Scientist: The target is the zinc ribbon domain-containing protein from a Thorarchaeota archaeon: MTNCPICGRDKQDQFCSYHQTAFDNLKKMHTTWENAAGLSWEDYLDKISDLENTGRWIREVIEFITQQDGL

The starting nanobody, numbered sequentially: DVQLVESGGGLVQPGGSLRLSCAASGFISSIALLGWFRQAPGKEREFIGSIWWLDGSPFYAVSEKGRFTISRDNSKNTLYLQMNSLRPEDTAVYYCAAEVNIDDYTLENYWGQGTLVTVSS

Folding the sequences together gives this model.
Amino acid sequence: MTNCPICGRDKQDQFCSYHQTAFDNLKKMHTTWENAAGLSWEDYLDKISDLENTGRWIREVIEFITQQDGL
Amino acid sequence: DVQLVESGGGLVQPGGSLRLSCAASGFISSIALLGWFRQAPGKEREFIGSIWWLDGSPFYAVSEKGRFTISRDNSKNTLYLQMNSLRPEDTAVYYCAAEVNIDDYTLENYWGQGTLVTVSS
């Protein structure tokens, strides 16, 4: 529908503007480091989610993706 | 902000060794990754290796052949690159880089100024 599956706000793309910004940033950063280092998407997300200071919107997106298997 | 300062570069003979340091300061608790890149003249910047800041576990570029070791000083916010069996093709500017969590939804890369390593007879 038109609502973010994480928080229920209006979607920008897959998510609301806040969760979409976090998602897009995660993919950009993974691409930057993965191209050089061979980091899998899943391993990257697990490591970022384990950081104590990971931002709220980033953490919520990671939790959603890992529950959905393979986003 | 995070500030990164590299040191330890210089002139070394082929077969020699050199240890580079990267001192991190500022919002270091927000660092996710800290690592080393290099850029030789006329070439693209090349990843060498990195650590995950929280647990210190290292990982290296797929092309890395075991001559370089990354380590961290637990008592200081310093990353090291130990380079052994140096060759002329290792001549490059070596950069320290960090991926930093700067707010609730943004990760950003920070770069040091670089330190020059010259491997020549």

Colleague: All structures and binding effects here are computed rather than measured.

Scientist: In the first round, does the binder with Trp52→Glu and Glu108→Ile count as a gain-of-binding variant?

Colleague: No, it is predicted to lose binding, so the starting design remains our baseline. Trp52 in CDR2 rests against target Tyr44 and Lys47, while Glu108 in CDR3 only grazes target Met29. The variant has no reliable pose, so blaming the lost ring is an inference.

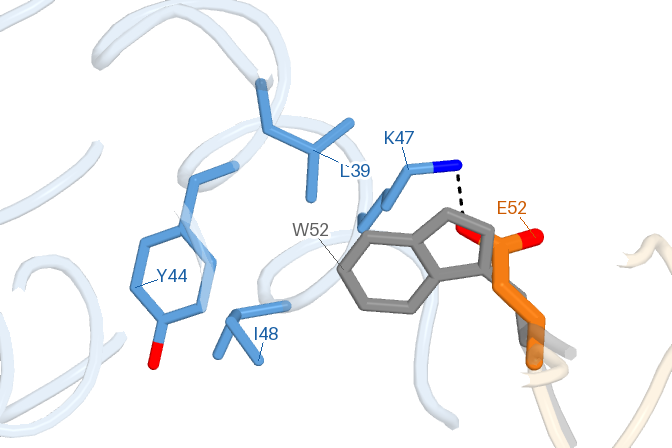
Trp52→Glu near target Tyr44 and Lys47, with the old side chain gray, the new one orange and target residues blue. Here and below, any dashes link polar atoms that lie close in one sampled model; a bond that most other predictions lack is treated as absent in the text.

Scientist: Does Asn101→Phe give better affinity than the baseline?

Colleague: Yes, predicted affinity is better, and it is carried forward. This CDR3 residue trades a hydrogen bond to target Asn53's backbone for packing against target Ile48, Leu51, Asn53, Thr54 and Ile58. The ring probably suits that largely hydrophobic patch.

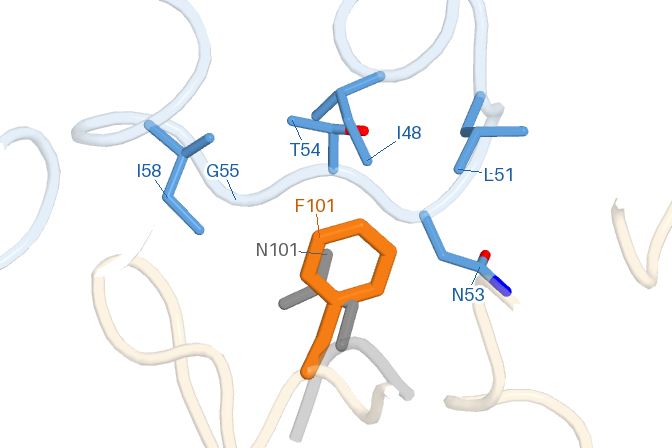
Asn101→Phe among target Ile48, Leu51, Asn53 and Ile58.

Scientist: Do Asp55→Trp and Tyr105→Glu reduce affinity?

Colleague: No, modelled affinity is about the same, and the baseline stays. In CDR2, Trp55 replaces a salt bridge to target Lys47 with packing on target Lys47, Asp50 and Leu51. In CDR3, Glu105 loses target Tyr18 but reaches target Ala22. Gains and losses may cancel.

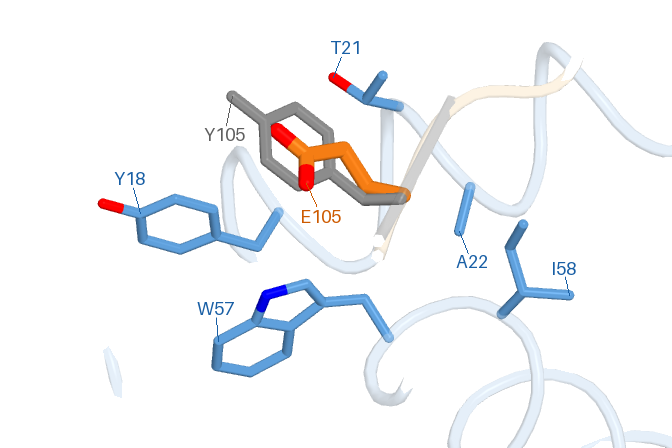
Tyr105→Glu near target Tyr18, Thr21, Ala22 and Trp57.

Scientist: Does the Asp104→Thr variant hold on as well as before?

Colleague: Yes, just as well in the prediction, though it isn't adopted. Either CDR3 residue touches target Gly55 and makes backbone-to-backbone hydrogen bonds with target Trp57 and Ile58, which presumably don't need aspartate's charge.

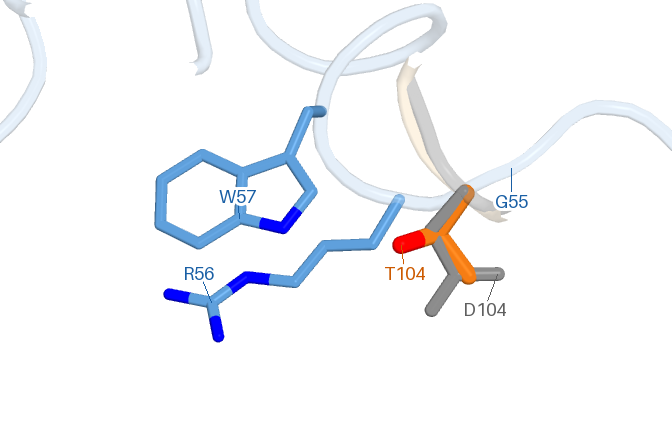
Asp104→Thr beside target Gly55, Arg56 and Trp57.

Scientist: Should I prioritize Leu107→Ser when choosing binders to make?

Colleague: No, predicted binding falls. Serine keeps this CDR3 position's backbone hydrogen bond to target Asn25 and adds another, but gives up packing against target Leu26 and Met29. The extra bond apparently can't replace that nonpolar contact.

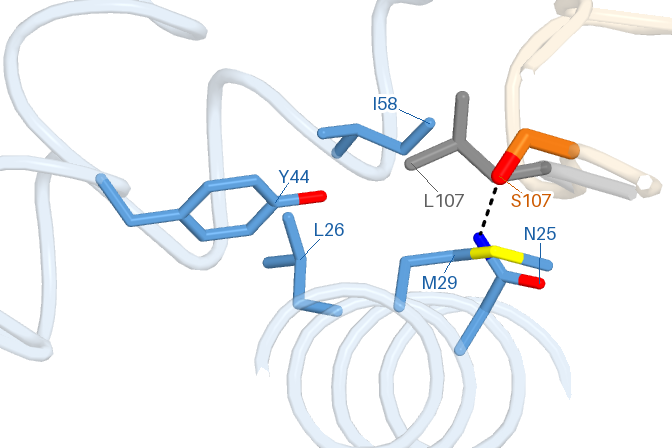
Leu107→Ser near target Asn25, Leu26 and Met29.

Scientist: Are Leu33→Lys and Gly35→Phe bad news for binding?

Colleague: Yes, computed binding suffers. In CDR1, Lys33 leaves target Trp33 for a salt bridge with target Glu34, and Phe35 meets that tryptophan. Binder Ser50 and Val62 lose their contacts, perhaps through crowding, but neither mutation can be singled out.

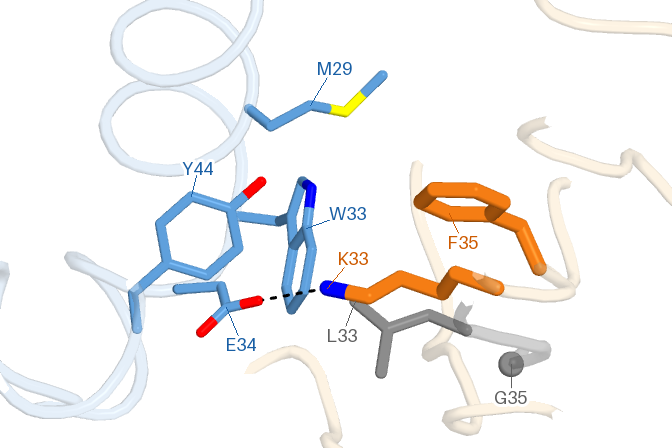
Leu33→Lys and Gly35→Phe near target Trp33 and Glu34.

Scientist: Is Trp52→Glu with Phe101→Lys a gain-of-binding variant?

Colleague: No, it loses binding in the model. Glu52 forms a salt bridge with target Lys47 as binder Asp55 loses its own, and Lys101 bonds to target Asn53's backbone. Neither new residue covers target Ile48 or Leu51 as both rings did, which is the likely cost.

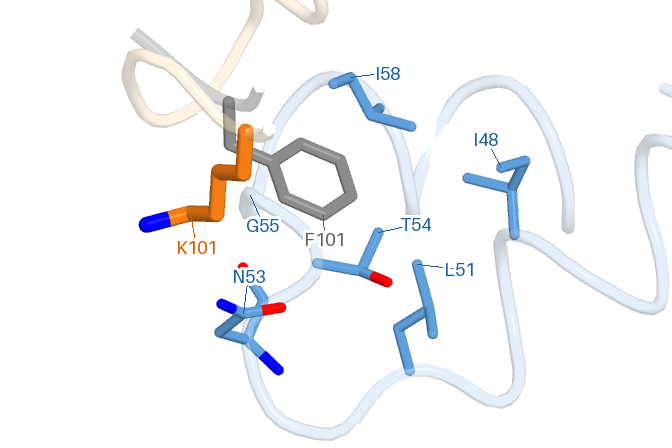
Phe101→Lys near target Ile48, Leu51, Asn53 and Thr54.

Scientist: Does Glu99→Phe improve on the baseline's affinity?

Colleague: No, expected affinity is poorer. This CDR3 position still touches target Met29 and Trp33, and no longer puts a like charge near target Glu34. However, its hydrogen bond to target Tyr44 disappears, as does binder Leu107's contact with target Leu26. Those losses may outweigh the relief.

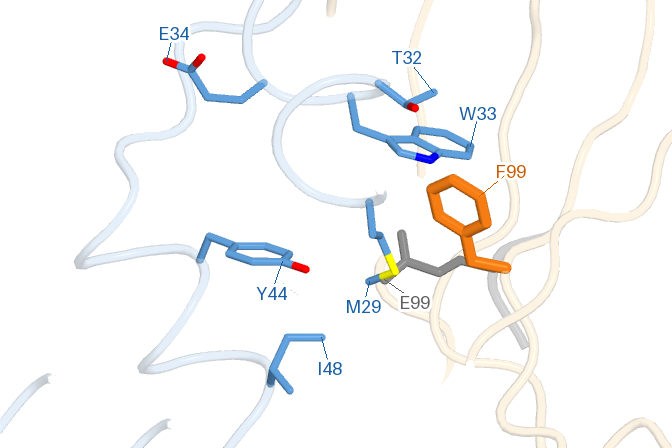
Glu99→Phe among target Met29, Trp33, Glu34 and Tyr44.

Scientist: Do Ser50→Asp and Asn109→Phe lower affinity?

Colleague: Yes, predicted affinity drops sharply. In the baseline, Ser50 in CDR2 touches target Trp33, while Asn109 in CDR3 hydrogen-bonds to it and contacts target Met29. Added charge and bulk may fit badly there, but no dependable pose shows how.

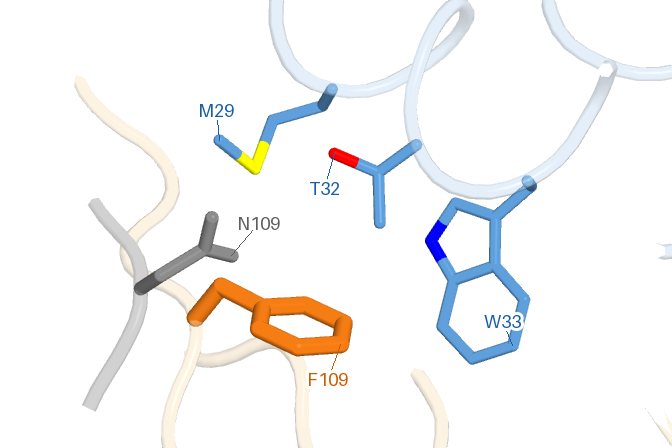
Asn109→Phe near target Met29, Thr32 and Trp33.

Scientist: With Leu33→His and Asn109→Asp, does the binder still hold on as well?

Colleague: Yes, and even better by prediction, so this becomes the baseline. His33 stays against target Trp33 and adds a hydrogen bond to target Glu34. Asp109 keeps target Met29 but loses its bond to the tryptophan. Histidine's flat, polar ring plausibly helps, though this round doesn't isolate it.

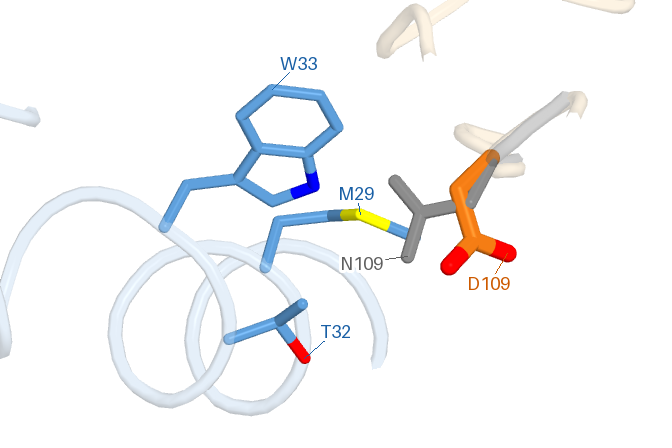
Asn109→Asp near target Met29, Thr32 and Trp33.

Scientist: Does Ala97→Arg with Phe101→Asn deserve priority?

Colleague: Not particularly: modelled binding is about unchanged, and the baseline stays. Arg97 in CDR3 still touches target Trp33. Asn101 gives up the hydrophobic patch but bonds to target Gly55's backbone, while binder Ala32 reaches target Leu51. Such adjustments may compensate for the ring, but the contacts don't settle it.

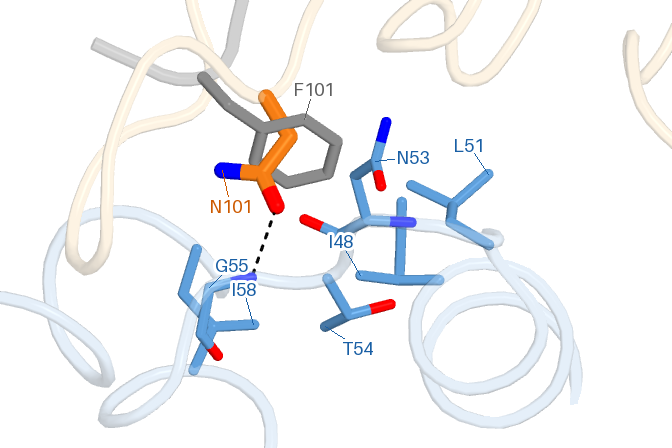
Phe101→Asn near target Leu51, Thr54 and Gly55.

Scientist: Frankly, are Leu54→Ser and Asp104→Gly bad news?

Colleague: Yes, binding is predicted to suffer. Ser54 in CDR2 hardly reaches target Leu51, where leucine sat, and Gly104 loses the backbone bonds to target Trp57 and Ile58. Reduced packing and a floppier loop could both contribute.

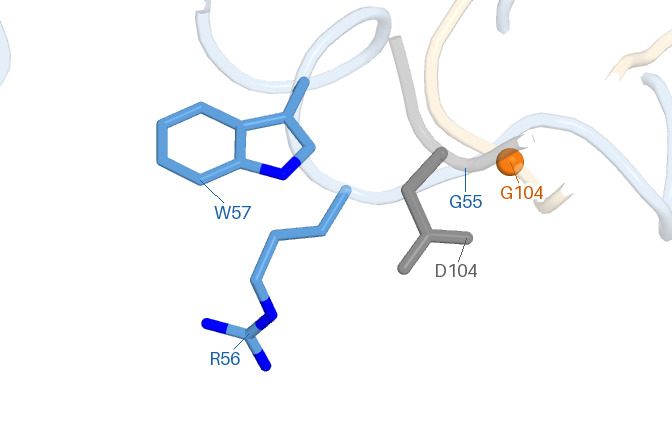
Asp104→Gly beside target Gly55, Arg56 and Trp57.

Scientist: Should Tyr105→Leu be considered a gain-of-binding mutation?

Colleague: No, computed binding weakens. Leucine keeps target Thr21 and Trp57 but loses target Tyr18 and a backbone bond to target Ala22. It gains a backbone bond to target Asn25 as binder Leu107 loses one. Tyrosine's reach seems useful, and Trp55 may have masked its loss in the earlier Glu105 variant.

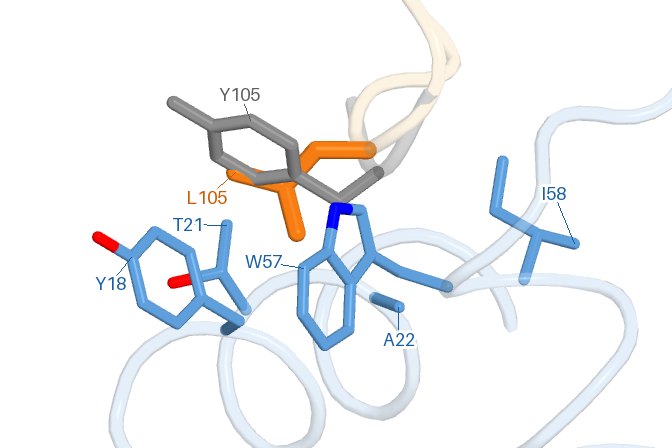
Tyr105→Leu near target Tyr18, Thr21, Ala22 and Trp57.

Scientist: Do His33→Leu and Glu99→Gln give better affinity?

Colleague: No, predicted affinity is poorer. Leu33 cannot hydrogen-bond to target Glu34, although Gln99 now does and keeps the bond to target Tyr44. That looks like a fair trade, so the cause is unclear, but binder Ile31 and Tyr105 also lose backbone bonds.

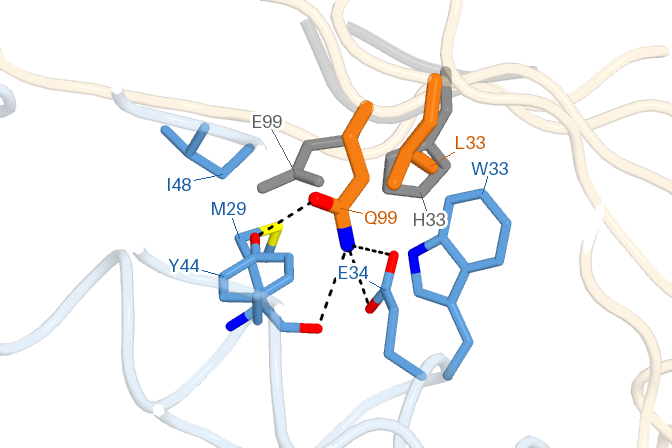
Glu99→Gln and His33→Leu near target Trp33, Glu34 and Tyr44.

Scientist: Do Ala32→Trp and Trp52→Glu reduce affinity?

Colleague: Yes, the predicted reduction is large, and no trustworthy pose emerges. In the baseline, Ala32 in CDR1 only brushes target Ile48 and Leu51, while Trp52 covers both, plus target Tyr44 and Lys47. A tryptophan at binder position 32 apparently cannot stand in.

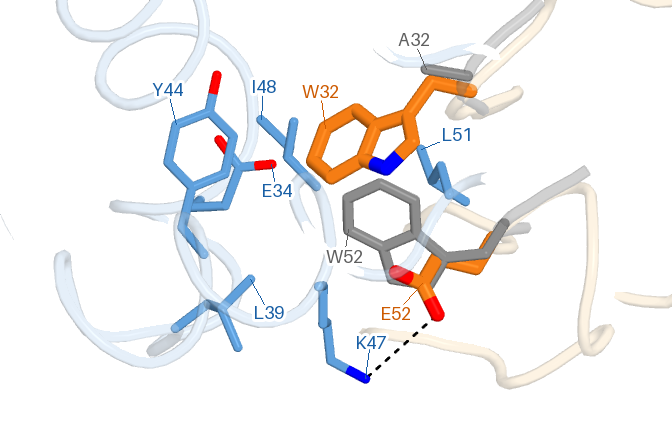
Trp52→Glu and Ala32→Trp near target Tyr44, Lys47, Ile48 and Leu51.

Scientist: Does the variant with Leu107→Met and Asp109→Asn keep its hold?

Colleague: Yes, it is modelled to hold even better, and both are carried forward. Met107 retains target Asn25, Leu26 and Ile58 and adds target Met29, perhaps through its longer, flexible chain. Asn109 recovers the hydrogen bond to target Trp33 and packs against it. Either mutation could be responsible.

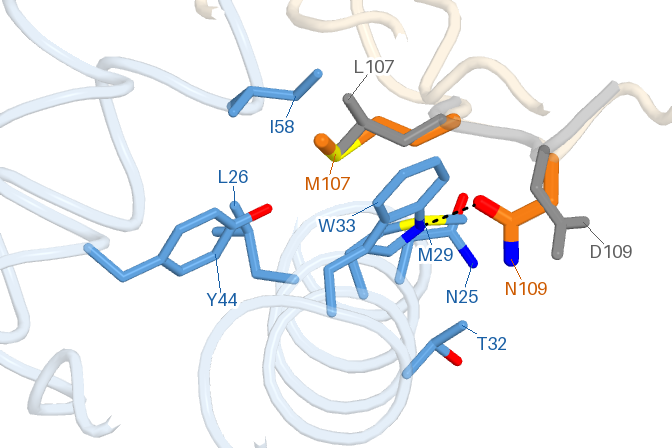
Leu107→Met and Asp109→Asn near target Asn25, Leu26, Met29 and Trp33.

Scientist: Should I prioritize Trp52→Asp with Asp104→Ser?

Colleague: No, expected binding falls steeply. Asp52 takes over binder Asp55's salt bridge to target Lys47, but the ring's broad packing is gone. Ser104 bonds to target Trp57 but loses the backbone bond to target Ile58. The missing ring is the likelier cause, though it is never removed alone.

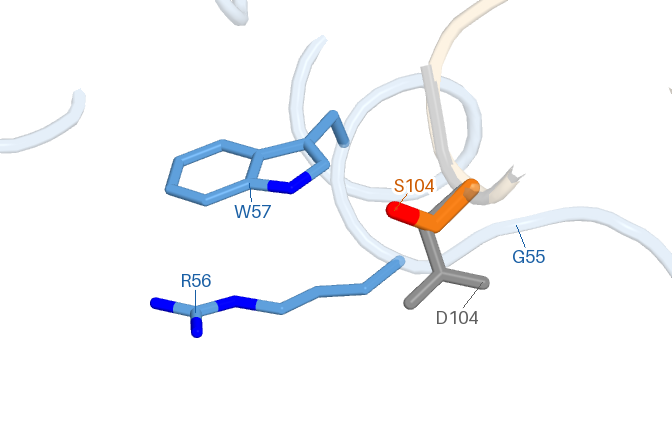
Asp104→Ser beside target Gly55, Arg56 and Trp57.

Scientist: Which design comes out best overall?

Colleague: The one carrying Leu33→His, Asn101→Phe and Leu107→Met. It is predicted to bind far better than the start, with moderate confidence in its interface: DVQLVESGGGLVQPGGSLRLSCAASGFISSIAHLGWFRQAPGKEREFIGSIWWLDGSPFYAVSEKGRFTISRDNSKNTLYLQMNSLRPEDTAVYYCAAEVFIDDYTMENYWGQGTLVTVSS

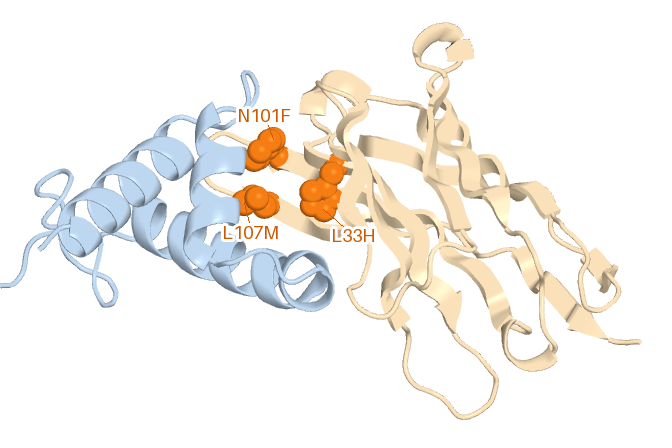
The final complex, with the target pale blue, the binder pale orange and side chains that differ from the start as orange spheres.

Scientist: So what does this target want from a binder?

Colleague: The predictions favor hydrophobic cover over target Ile48 and Leu51, supplied by binder Trp52 and Phe101. Phenylalanine helps on its own, although one paired variant manages without it. Around target Trp33 they favor packing combined with hydrogen bonds, from binder His33, Glu99 and Asn109. Along CDR3, they favor aspartate or threonine at 104 to preserve the backbone bonds, tyrosine at 105, and methionine or leucine at 107.

They disfavor serine at binder position 107, phenylalanine at 99 and leucine at 105. On the evidence of paired mutations only, they also disfavor an acid at 52, glycine at 104, and aspartate at 50 with phenylalanine at 109. Variants that trade nonpolar packing for a new salt bridge are consistently predicted to bind less well.